# Changes to a nanobody directed at an Actinoplanes PIN domain-containing protein

The target is a PIN domain-containing protein from Actinoplanes.

Target sequence: MIQVRPHILDASALVELFSGHPRLMRLLDDADAGDRFVIVPTLAIAEAQAVLNARQSHWDRILGVRSLLTIDLSPHVAVEIGRLAAPRLARHPVRPPLAGPLMTAQVLHEAQMLNGVIVTRVPEPYDGHDVAVQTI

Starting nanobody, numbered sequentially along the chain: QVKLEESGGGLVQAGRSLRLSCAASEHAFRGPLMGWFRQAPGKERESVAVIFRSNGKTSYADSVKGRFTISRDNAKKTLYLQMNSLKPEDTAVYYCAAFSKGGRSSISWGQGTQVTVSS

This is the structural model for those sequences.
Amino acid sequence: MIQVRPHILDASALVELFSGHPRLMRLLDDADAGDRFVIVPTLAIAEAQAVLNARQSHWDRILGVRSLLTIDLSPHVAVEIGRLAAPRLARHPVRPPLAGPLMTAQVLHEAQMLNGVIVTRVPEPYDGHDVAVQTI
Amino acid sequence: QVKLEESGGGLVQAGRSLRLSCAASEHAFRGPLMGWFRQAPGKERESVAVIFRSNGKTSYADSVKGRFTISRDNAKKTLYLQMNSLKPEDTAVYYCAAFSKGGRSSISWGQGTQVTVSS
Repeated sequence: MIQVRPHILDASALVELFSGHPRLMRLLDDADAGDRFVIVPTLAIAEAQAVLNARQSHWDRILGVRSLLTIDLSPHVAVEIGRLAAPRLARHPVRPPLAGPLMTAQVLHEAQMLNGVIVTRVPEPYDGHDVAVQTI
Repeated sequence: QVKLEESGGGLVQAGRSLRLSCAASEHAFRGPLMGWFRQAPGKERESVAVIFRSNGKTSYADSVKGRFTISRDNAKKTLYLQMNSLKPEDTAVYYCAAFSKGGRSSISWGQGTQVTVSS
């Protein structure tokens, strides 16, 4: 029996996608065929771009994949993202790359709301939460 | 403009059935994904069931598999949730949601309909 859960990419997964990671390339192929649903929170894009400095044409190609959706940050969700990020921001003012507290909080929020699977190279920020994580 | 209106909630005895309806604007209904979510008092909102427009595939929370069925009626632009064998644990406000590609917001929510299951 097939279960179709959205895959939610954080910034570390996006960077790996630009590097041609085979599993992520297959995920995008599945999404383009309409067989899988992929979600990319906008803070994950911003944090990945800060590292990638990629051309807009590369982003346009990836973000144009048929069943890939972005999730913007509404004012209501932004307040909640801030609450989720606060303990990490208070304890760890120096942030590791591609694991920023606000970006990971948006990813976590959407995974919880959508019963999604977080796809990440850096799973530690999600430890202790009731979410599914796929480490790549 | 995206609009979603839920109906069909109410008070029902355990073991009985309810069908929820979500009347959707054409824009909401043509999006790639729609679903039902629920929130019980003191708990976080959780997904219950989702349906993809492109291929009709569905996904269910483990707690409702085999009891609940999500479906769509394209002619009426209505999303349904058939809830059978209801349990007190199913008591919650049920929300219809629609996902859109592009634009400012990717998720639109209805106002919710209360389902209360008595033992």

All structures and effects described here, whether gains, losses or ties, are computed rather than measured.

## The binder's CDR3 and CDR2 loops

The first variant makes three changes in the binder's CDR3, Phe99Tyr + Lys101Ser + Ser106Arg. The original residues have no assignable contacts, because the starting design cannot be placed reliably on the target. The variant scores below the start. Its placement is also uncertain, so contacts offer no explanation.

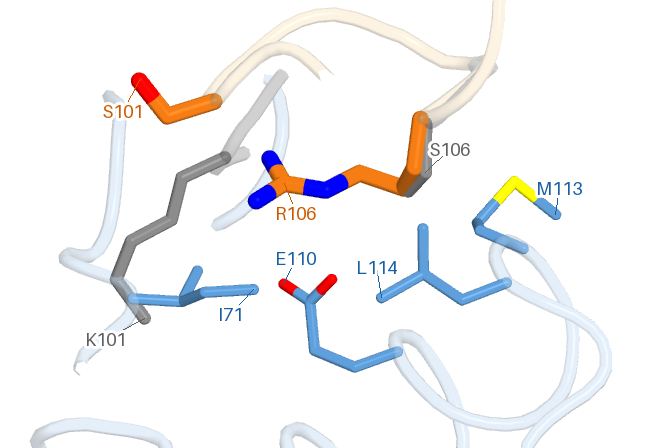
Lys101Ser + Ser106Arg near target Ile71, Glu110, Met113 and Leu114, with the old binder overlaid on the new pose, old side chains in gray, new ones in orange and target residues in blue. Here and below, any dashes link polar atoms that lie close in one sampled model; some don't hold up in repeat predictions, and the text doesn't count them.

Ser100Gly + Lys101Val + Arg104Asn alters the same unplaced loop. It comes out behind in the prediction, again without a dependable pose to interpret, and the start remains the running best.

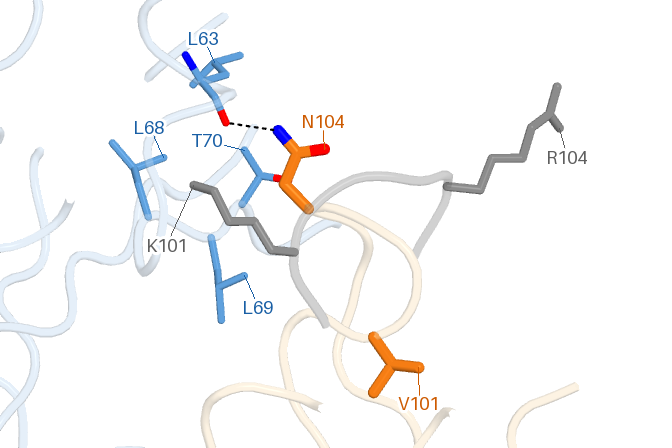
Lys101Val + Arg104Asn near target Leu63, Leu68, Leu69 and Thr70, with the old binder overlaid on the new pose.

Ser54Trp + Ser100Gln replaces one serine in CDR2 and one in CDR3, neither with known partners. The pair is predicted to improve binding and becomes the running best. A defined pose emerges, in which Trp54 lies against target Arg66 and Ser67 while Gln100 only grazes target Thr70. The broad indole ring plausibly supplies an anchor that serine cannot, although the two changes are not separated.

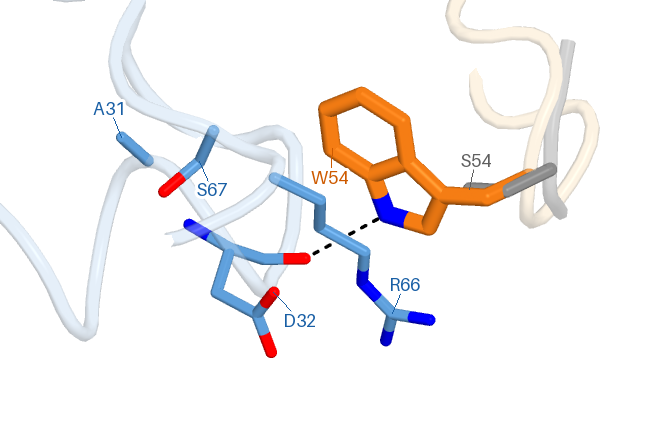
Ser54Trp near target Ala31, Asp32, Arg66 and Ser67, with the old binder overlaid on the new pose.

## The target's N-terminus and residues 66–72

Arg30Asn + Ser59Gly changes a CDR1 arginine with no lasting contact and a CDR2 serine that brushes target Gln3, Val4 and Gly34. The variant scores above the running best, and both changes are kept. Asn30 has no steady partner, and Gly59 skims target Ile2 and Val4. Binder Phe52 and Lys57 now meet target Ile2, and Phe52 also reaches target Ser67. Meanwhile Lys57 leaves target Gly34, and binder Asp62 loses its hydrogen bond to the backbone of target Met1. Removing the side chain at 59 may let CDR2 settle against the target's N-terminus.

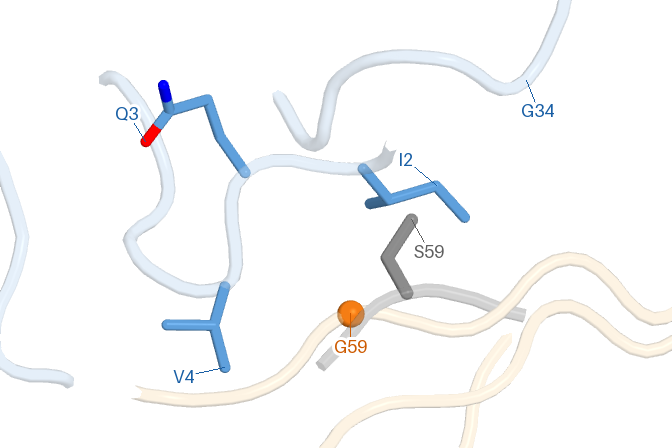
Ser59Gly with target Ile2, Gln3, Val4 and Gly34.

Next comes Trp54Asn + Ser106Arg. Trp54 now rests on target Ala33, Gly34 and Arg66, while Ser106 contacts target Ile71 and hydrogen-bonds to the backbone of target Thr70 and Asp72. The variant is predicted to impair binding severely and no longer has a reliable pose. Loss of the ring, loss of the serine's hydrogen bonds, or both could be responsible.

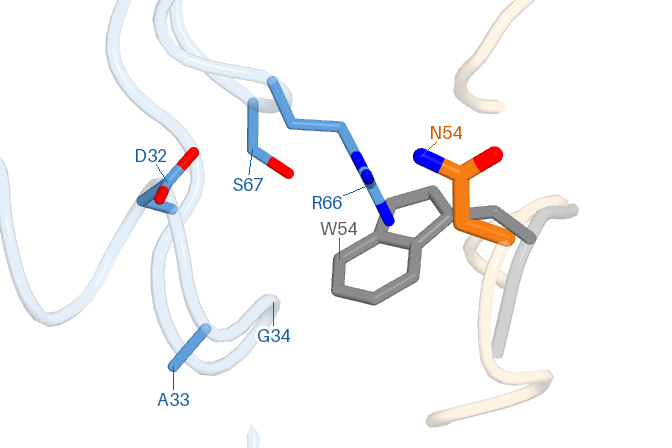
Trp54Asn overlaid on the earlier pose, near target Ala33, Gly34, Arg66 and Ser67.

Phe99Leu + Gly103Tyr replaces a ring seated on target Phe37, Leu69 and Leu114 and a glycine in marginal contact with target Asp72. It scores below the running best. Leu99 retains only Leu69 and Tyr103 remains marginal, although binder Val50 gains target Phe37. Leucine probably spans this hydrophobic patch less well than phenylalanine.

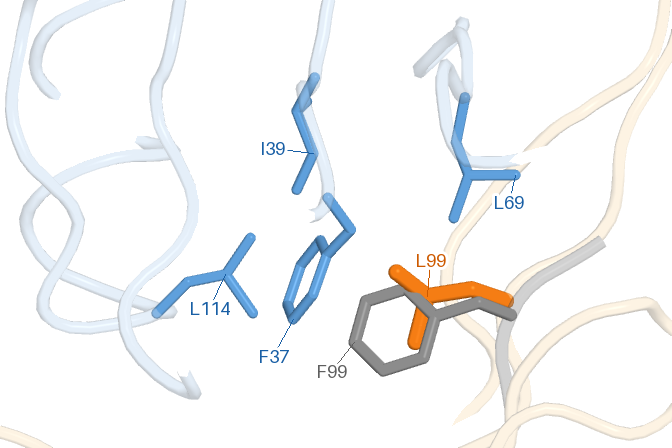
Phe99Leu with target Phe37, Ile39, Leu69 and Leu114.

Gly59Ala + Ser106Arg enlarges both the glycine beside target Ile2 and Val4 and the serine bonded to the backbone of target Thr70 and Asp72. It comes out far behind in the prediction. Ala59 packs against Ile2, but Arg106 loses the hydrogen bonds and scarcely reaches Thr70. Binder Val50, Phe52 and Lys101 also release target Val4, Ser67 and Leu69, respectively. These scattered losses suggest that added bulk at one or both sites shifts the binder.

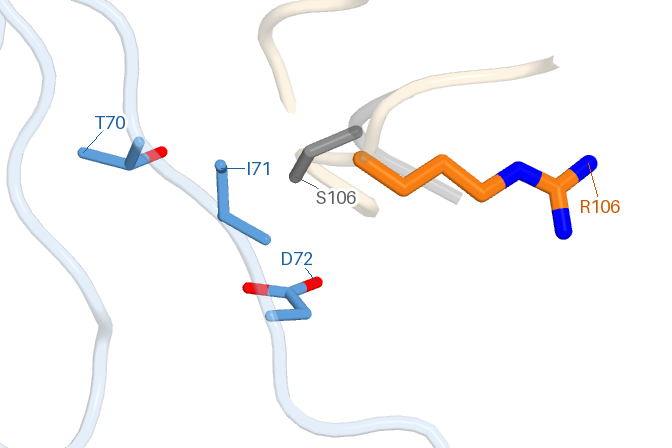
Ser106Arg with target Thr70, Ile71 and Asp72.

Pro32Val changes a single CDR1 residue that sits against target Leu69. It is predicted to be helpful and is carried forward. Val32 keeps Leu69 and adds target Ser67, which binder Phe52 gives up. Here the gain belongs to one change, and may reflect the fit of a branched side chain or a backbone freed from the proline ring.

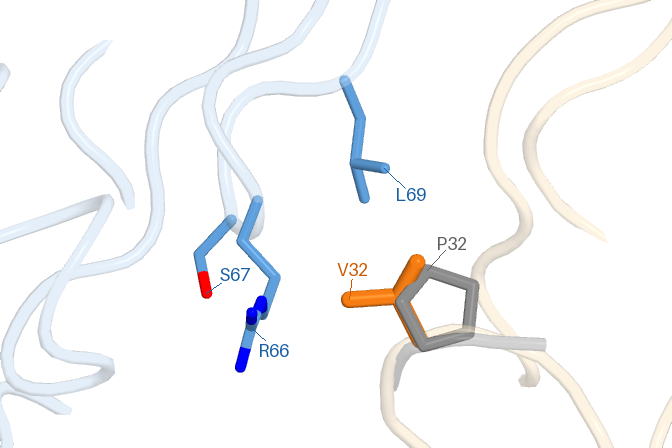
Pro32Val with target Arg66, Ser67 and Leu69.

## CDR2 and the surface around target Gly34

Gly31Ala + Trp54Ser + Gly59Ser alters a glycine without steady contacts, the tryptophan on target Ala33, Gly34 and Arg66, and the glycine near target Ile2 and Val4. The variant scores far below the running best. Ala31 and Ser59 add no contacts, and Ser54 only brushes Arg66. Binder Ser47 loses its backbone hydrogen bond to target Asn115, while binder Val50 and Phe52 lose target Val4 and Ile2, respectively. This again fits an anchoring role for Trp54, though Ser59 may contribute.

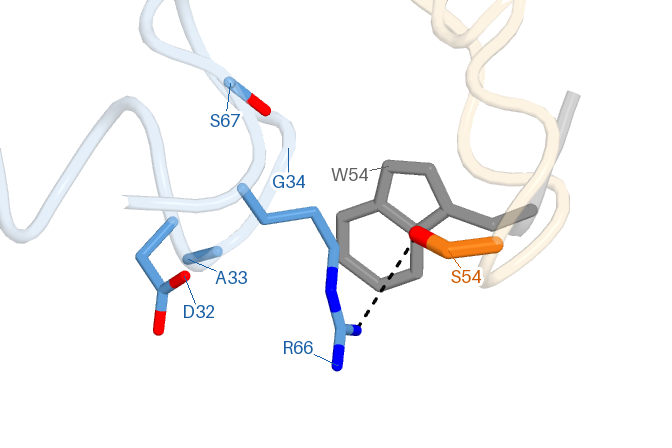
Trp54Ser with target Ala33, Gly34, Arg66 and Ser67.

In Phe52Leu + Gly102Ala + Ser106Lys, the outgoing phenylalanine touches target Ile2, Arg36 and Phe37, the glycine has no stable partner, and the serine hydrogen-bonds to the backbone of target Thr70. The variant comes out ahead in the prediction, and all three changes are retained. Leu52 fits against target Ile2 and Gly34, Ala102 stays unengaged, and Lys106 forms a salt bridge with target Asp72. Binder Lys57 gains a hydrogen bond to the backbone of target Ala33, and binder Thr58 pairs backbone to backbone with target Ile2, although binder Lys101 leaves target Arg66. The charge pair and a closer approach of CDR2 may both help.

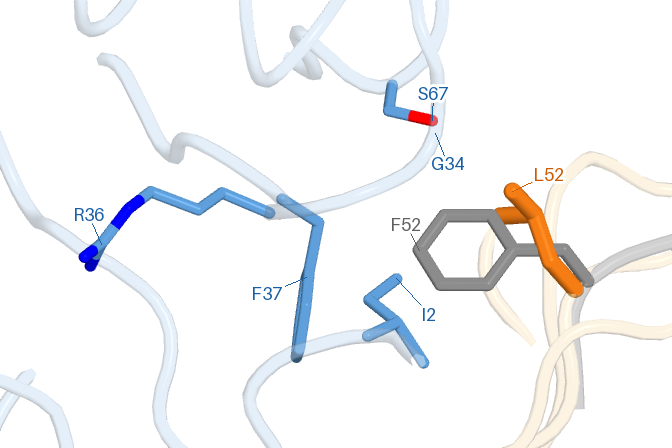
Phe52Leu with target Ile2, Gly34, Arg36 and Phe37.

Leu33Val + Val50Ile + Leu52Met exchanges hydrophobic residues: Leu33 touches target Phe37, Val50 touches target Val4 and Phe37, and Leu52 touches target Ile2 and Gly34. The variant scores about level with the running best and is not adopted. Val33 keeps its partner, Ile50 adds target Ile2, and Met52 meets target Ile2, Arg36 and Phe37. The hydrogen bond to target Ala33 passes from binder Lys57 to Asn55. This surface appears to accept several aliphatic shapes.

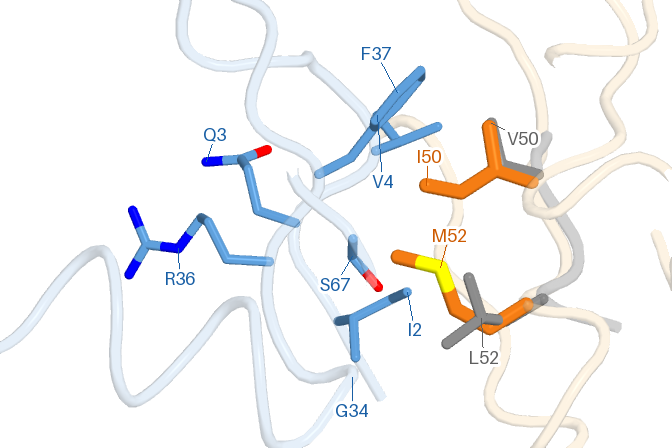
Val50Ile + Leu52Met with target Ile2, Val4, Gly34, Arg36 and Phe37.

## CDR3 and CDR2 across the target face

Leu33Trp + Lys106Ser + Ile107Trp changes the leucine on target Phe37, the lysine paired with target Asp72, and the isoleucine on target Ile71 and Leu114. It is predicted to be very harmful. The tryptophans reach no new partners, and Ser106 makes no lasting contact. Binder Phe99 trades target Phe37 and Leu114 for Ile71, and binder Lys101 loses target Gly64. The large rings may displace Phe99, compounding the loss of the salt bridge.

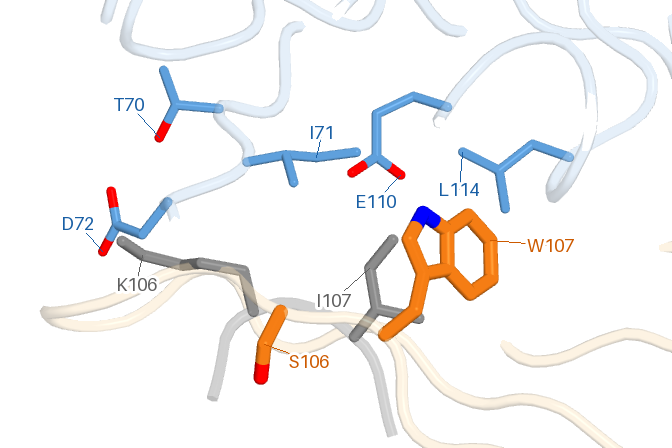
Lys106Ser + Ile107Trp with target Thr70, Ile71, Asp72, Glu110 and Leu114.

Gly59Tyr + Lys101Gln replaces the glycine beside target Ile2 and Val4, along with a lysine that lies across target Gly64 and Leu69 and hydrogen-bonds to the backbone of target Leu63, Val65 and Leu68. The variant falls far behind in the prediction and cannot be placed with confidence. Glutamine may be unable to match the ammonium group's hold on several backbone carbonyls, and tyrosine may crowd the target's N-terminus.

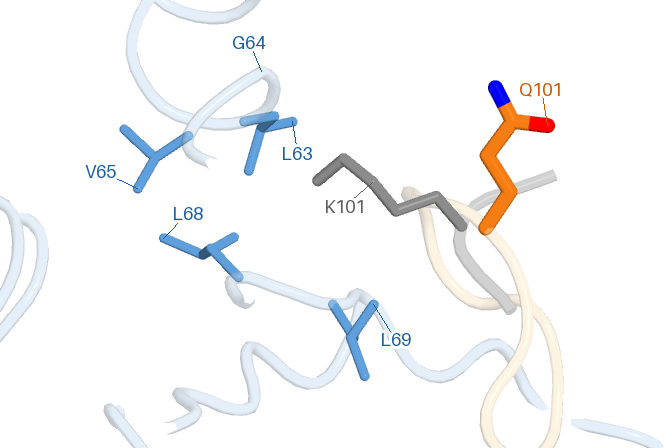
Lys101Gln overlaid on the earlier pose, near target Leu63, Gly64, Val65, Leu68 and Leu69.

Trp54Val + Thr58Trp + Phe99Ile affects the ring on target Ala33, Gly34 and Arg66, the backbone partner of target Ile2, and the ring on target Phe37, Leu69 and Leu114. It is predicted to impair binding greatly, and no trustworthy pose remains. Removing both aromatic anchors is a likely cause, though the bulk of Trp58 could also matter.

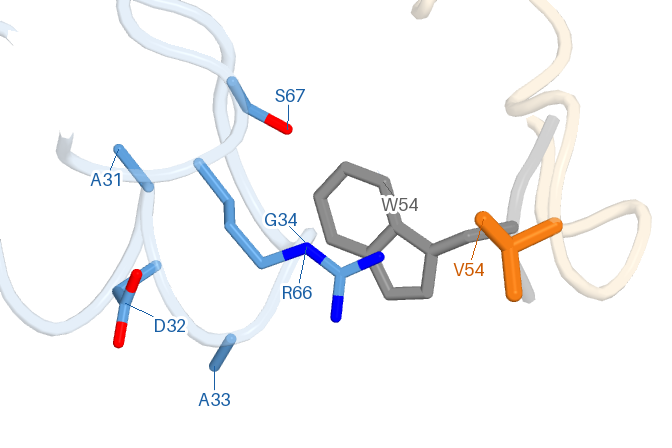
Trp54Val overlaid on the earlier pose, near target Ala33, Gly34, Arg66 and Ser67.

Leu52Ile + Gly59Ser modifies the leucine on target Ile2 and Gly34 and the glycine that skims target Ile2 and Val4. It scores far below the running best, and its pose is too uncertain to show why. Branching near the backbone at 52, or a side chain at 59, may obstruct the close approach of CDR2.

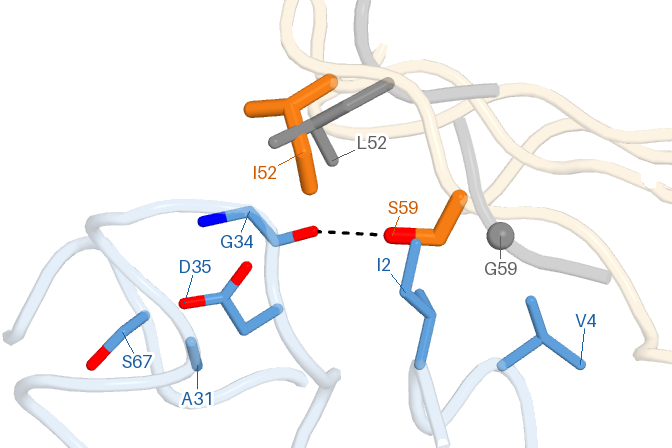
Leu52Ile + Gly59Ser overlaid on the earlier pose, near target Ile2, Val4, Gly34 and Asp35.

## The whole interface

The best design overall carries Arg30Asn + Pro32Val + Phe52Leu + Ser54Trp + Ser59Gly + Ser100Gln + Gly102Ala + Ser106Lys. It comes out far ahead of the start in the prediction and has a confidently modelled interface.

Final sequence: QVKLEESGGGLVQAGRSLRLSCAASEHAFNGVLMGWFRQAPGKERESVAVILRWNGKTGYADSVKGRFTISRDNAKKTLYLQMNSLKPEDTAVYYCAAFQKAGRSKISWGQGTQVTVSS

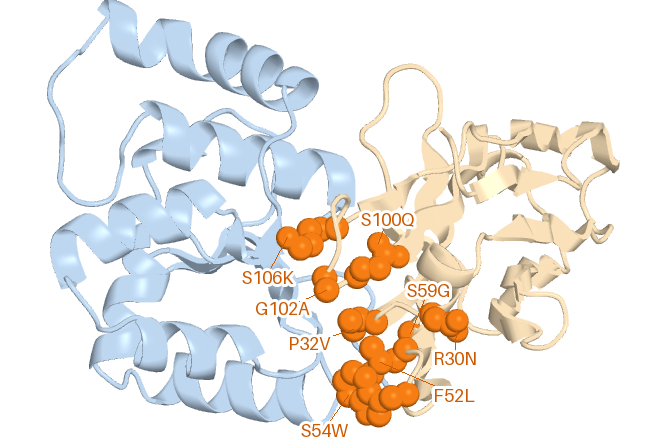
The final complex, with the target in pale blue, the binder in pale orange and side chains that differ from the start as orange spheres.

The predictions favor two aromatic anchors on the binder: Trp54 against target Ala33, Gly34 and Arg66, and Phe99 across target Phe37, Leu69 and Leu114. Medium-sized hydrophobic residues suit binder positions 32, 33, 50, 52 and 107. The framework extends the interface, with binder Phe37 and Trp109 on target Leu114, and binder Ser47 bonded to target Val4 and Asn115.

The favored polar contacts come largely from binder lysines: Lys101 with the backbone of target Leu63, Val65 and Leu68, Lys106 with target Asp72, and Lys57 with target Asp35. Glycine is preferred at binder position 59, beside the backbone pairing of Thr58 with target Ile2.

The predictions disfavor variants that shrink Trp54 or Phe99, replace Lys101, restore a side chain at 59, or put tryptophan at 33 and 107. Arginine at 106 appears only in variants that fall behind, so it should not be assumed to substitute for lysine. Because only Pro32Val is tested alone, the other preferences are inferences from combined changes and modelled contacts.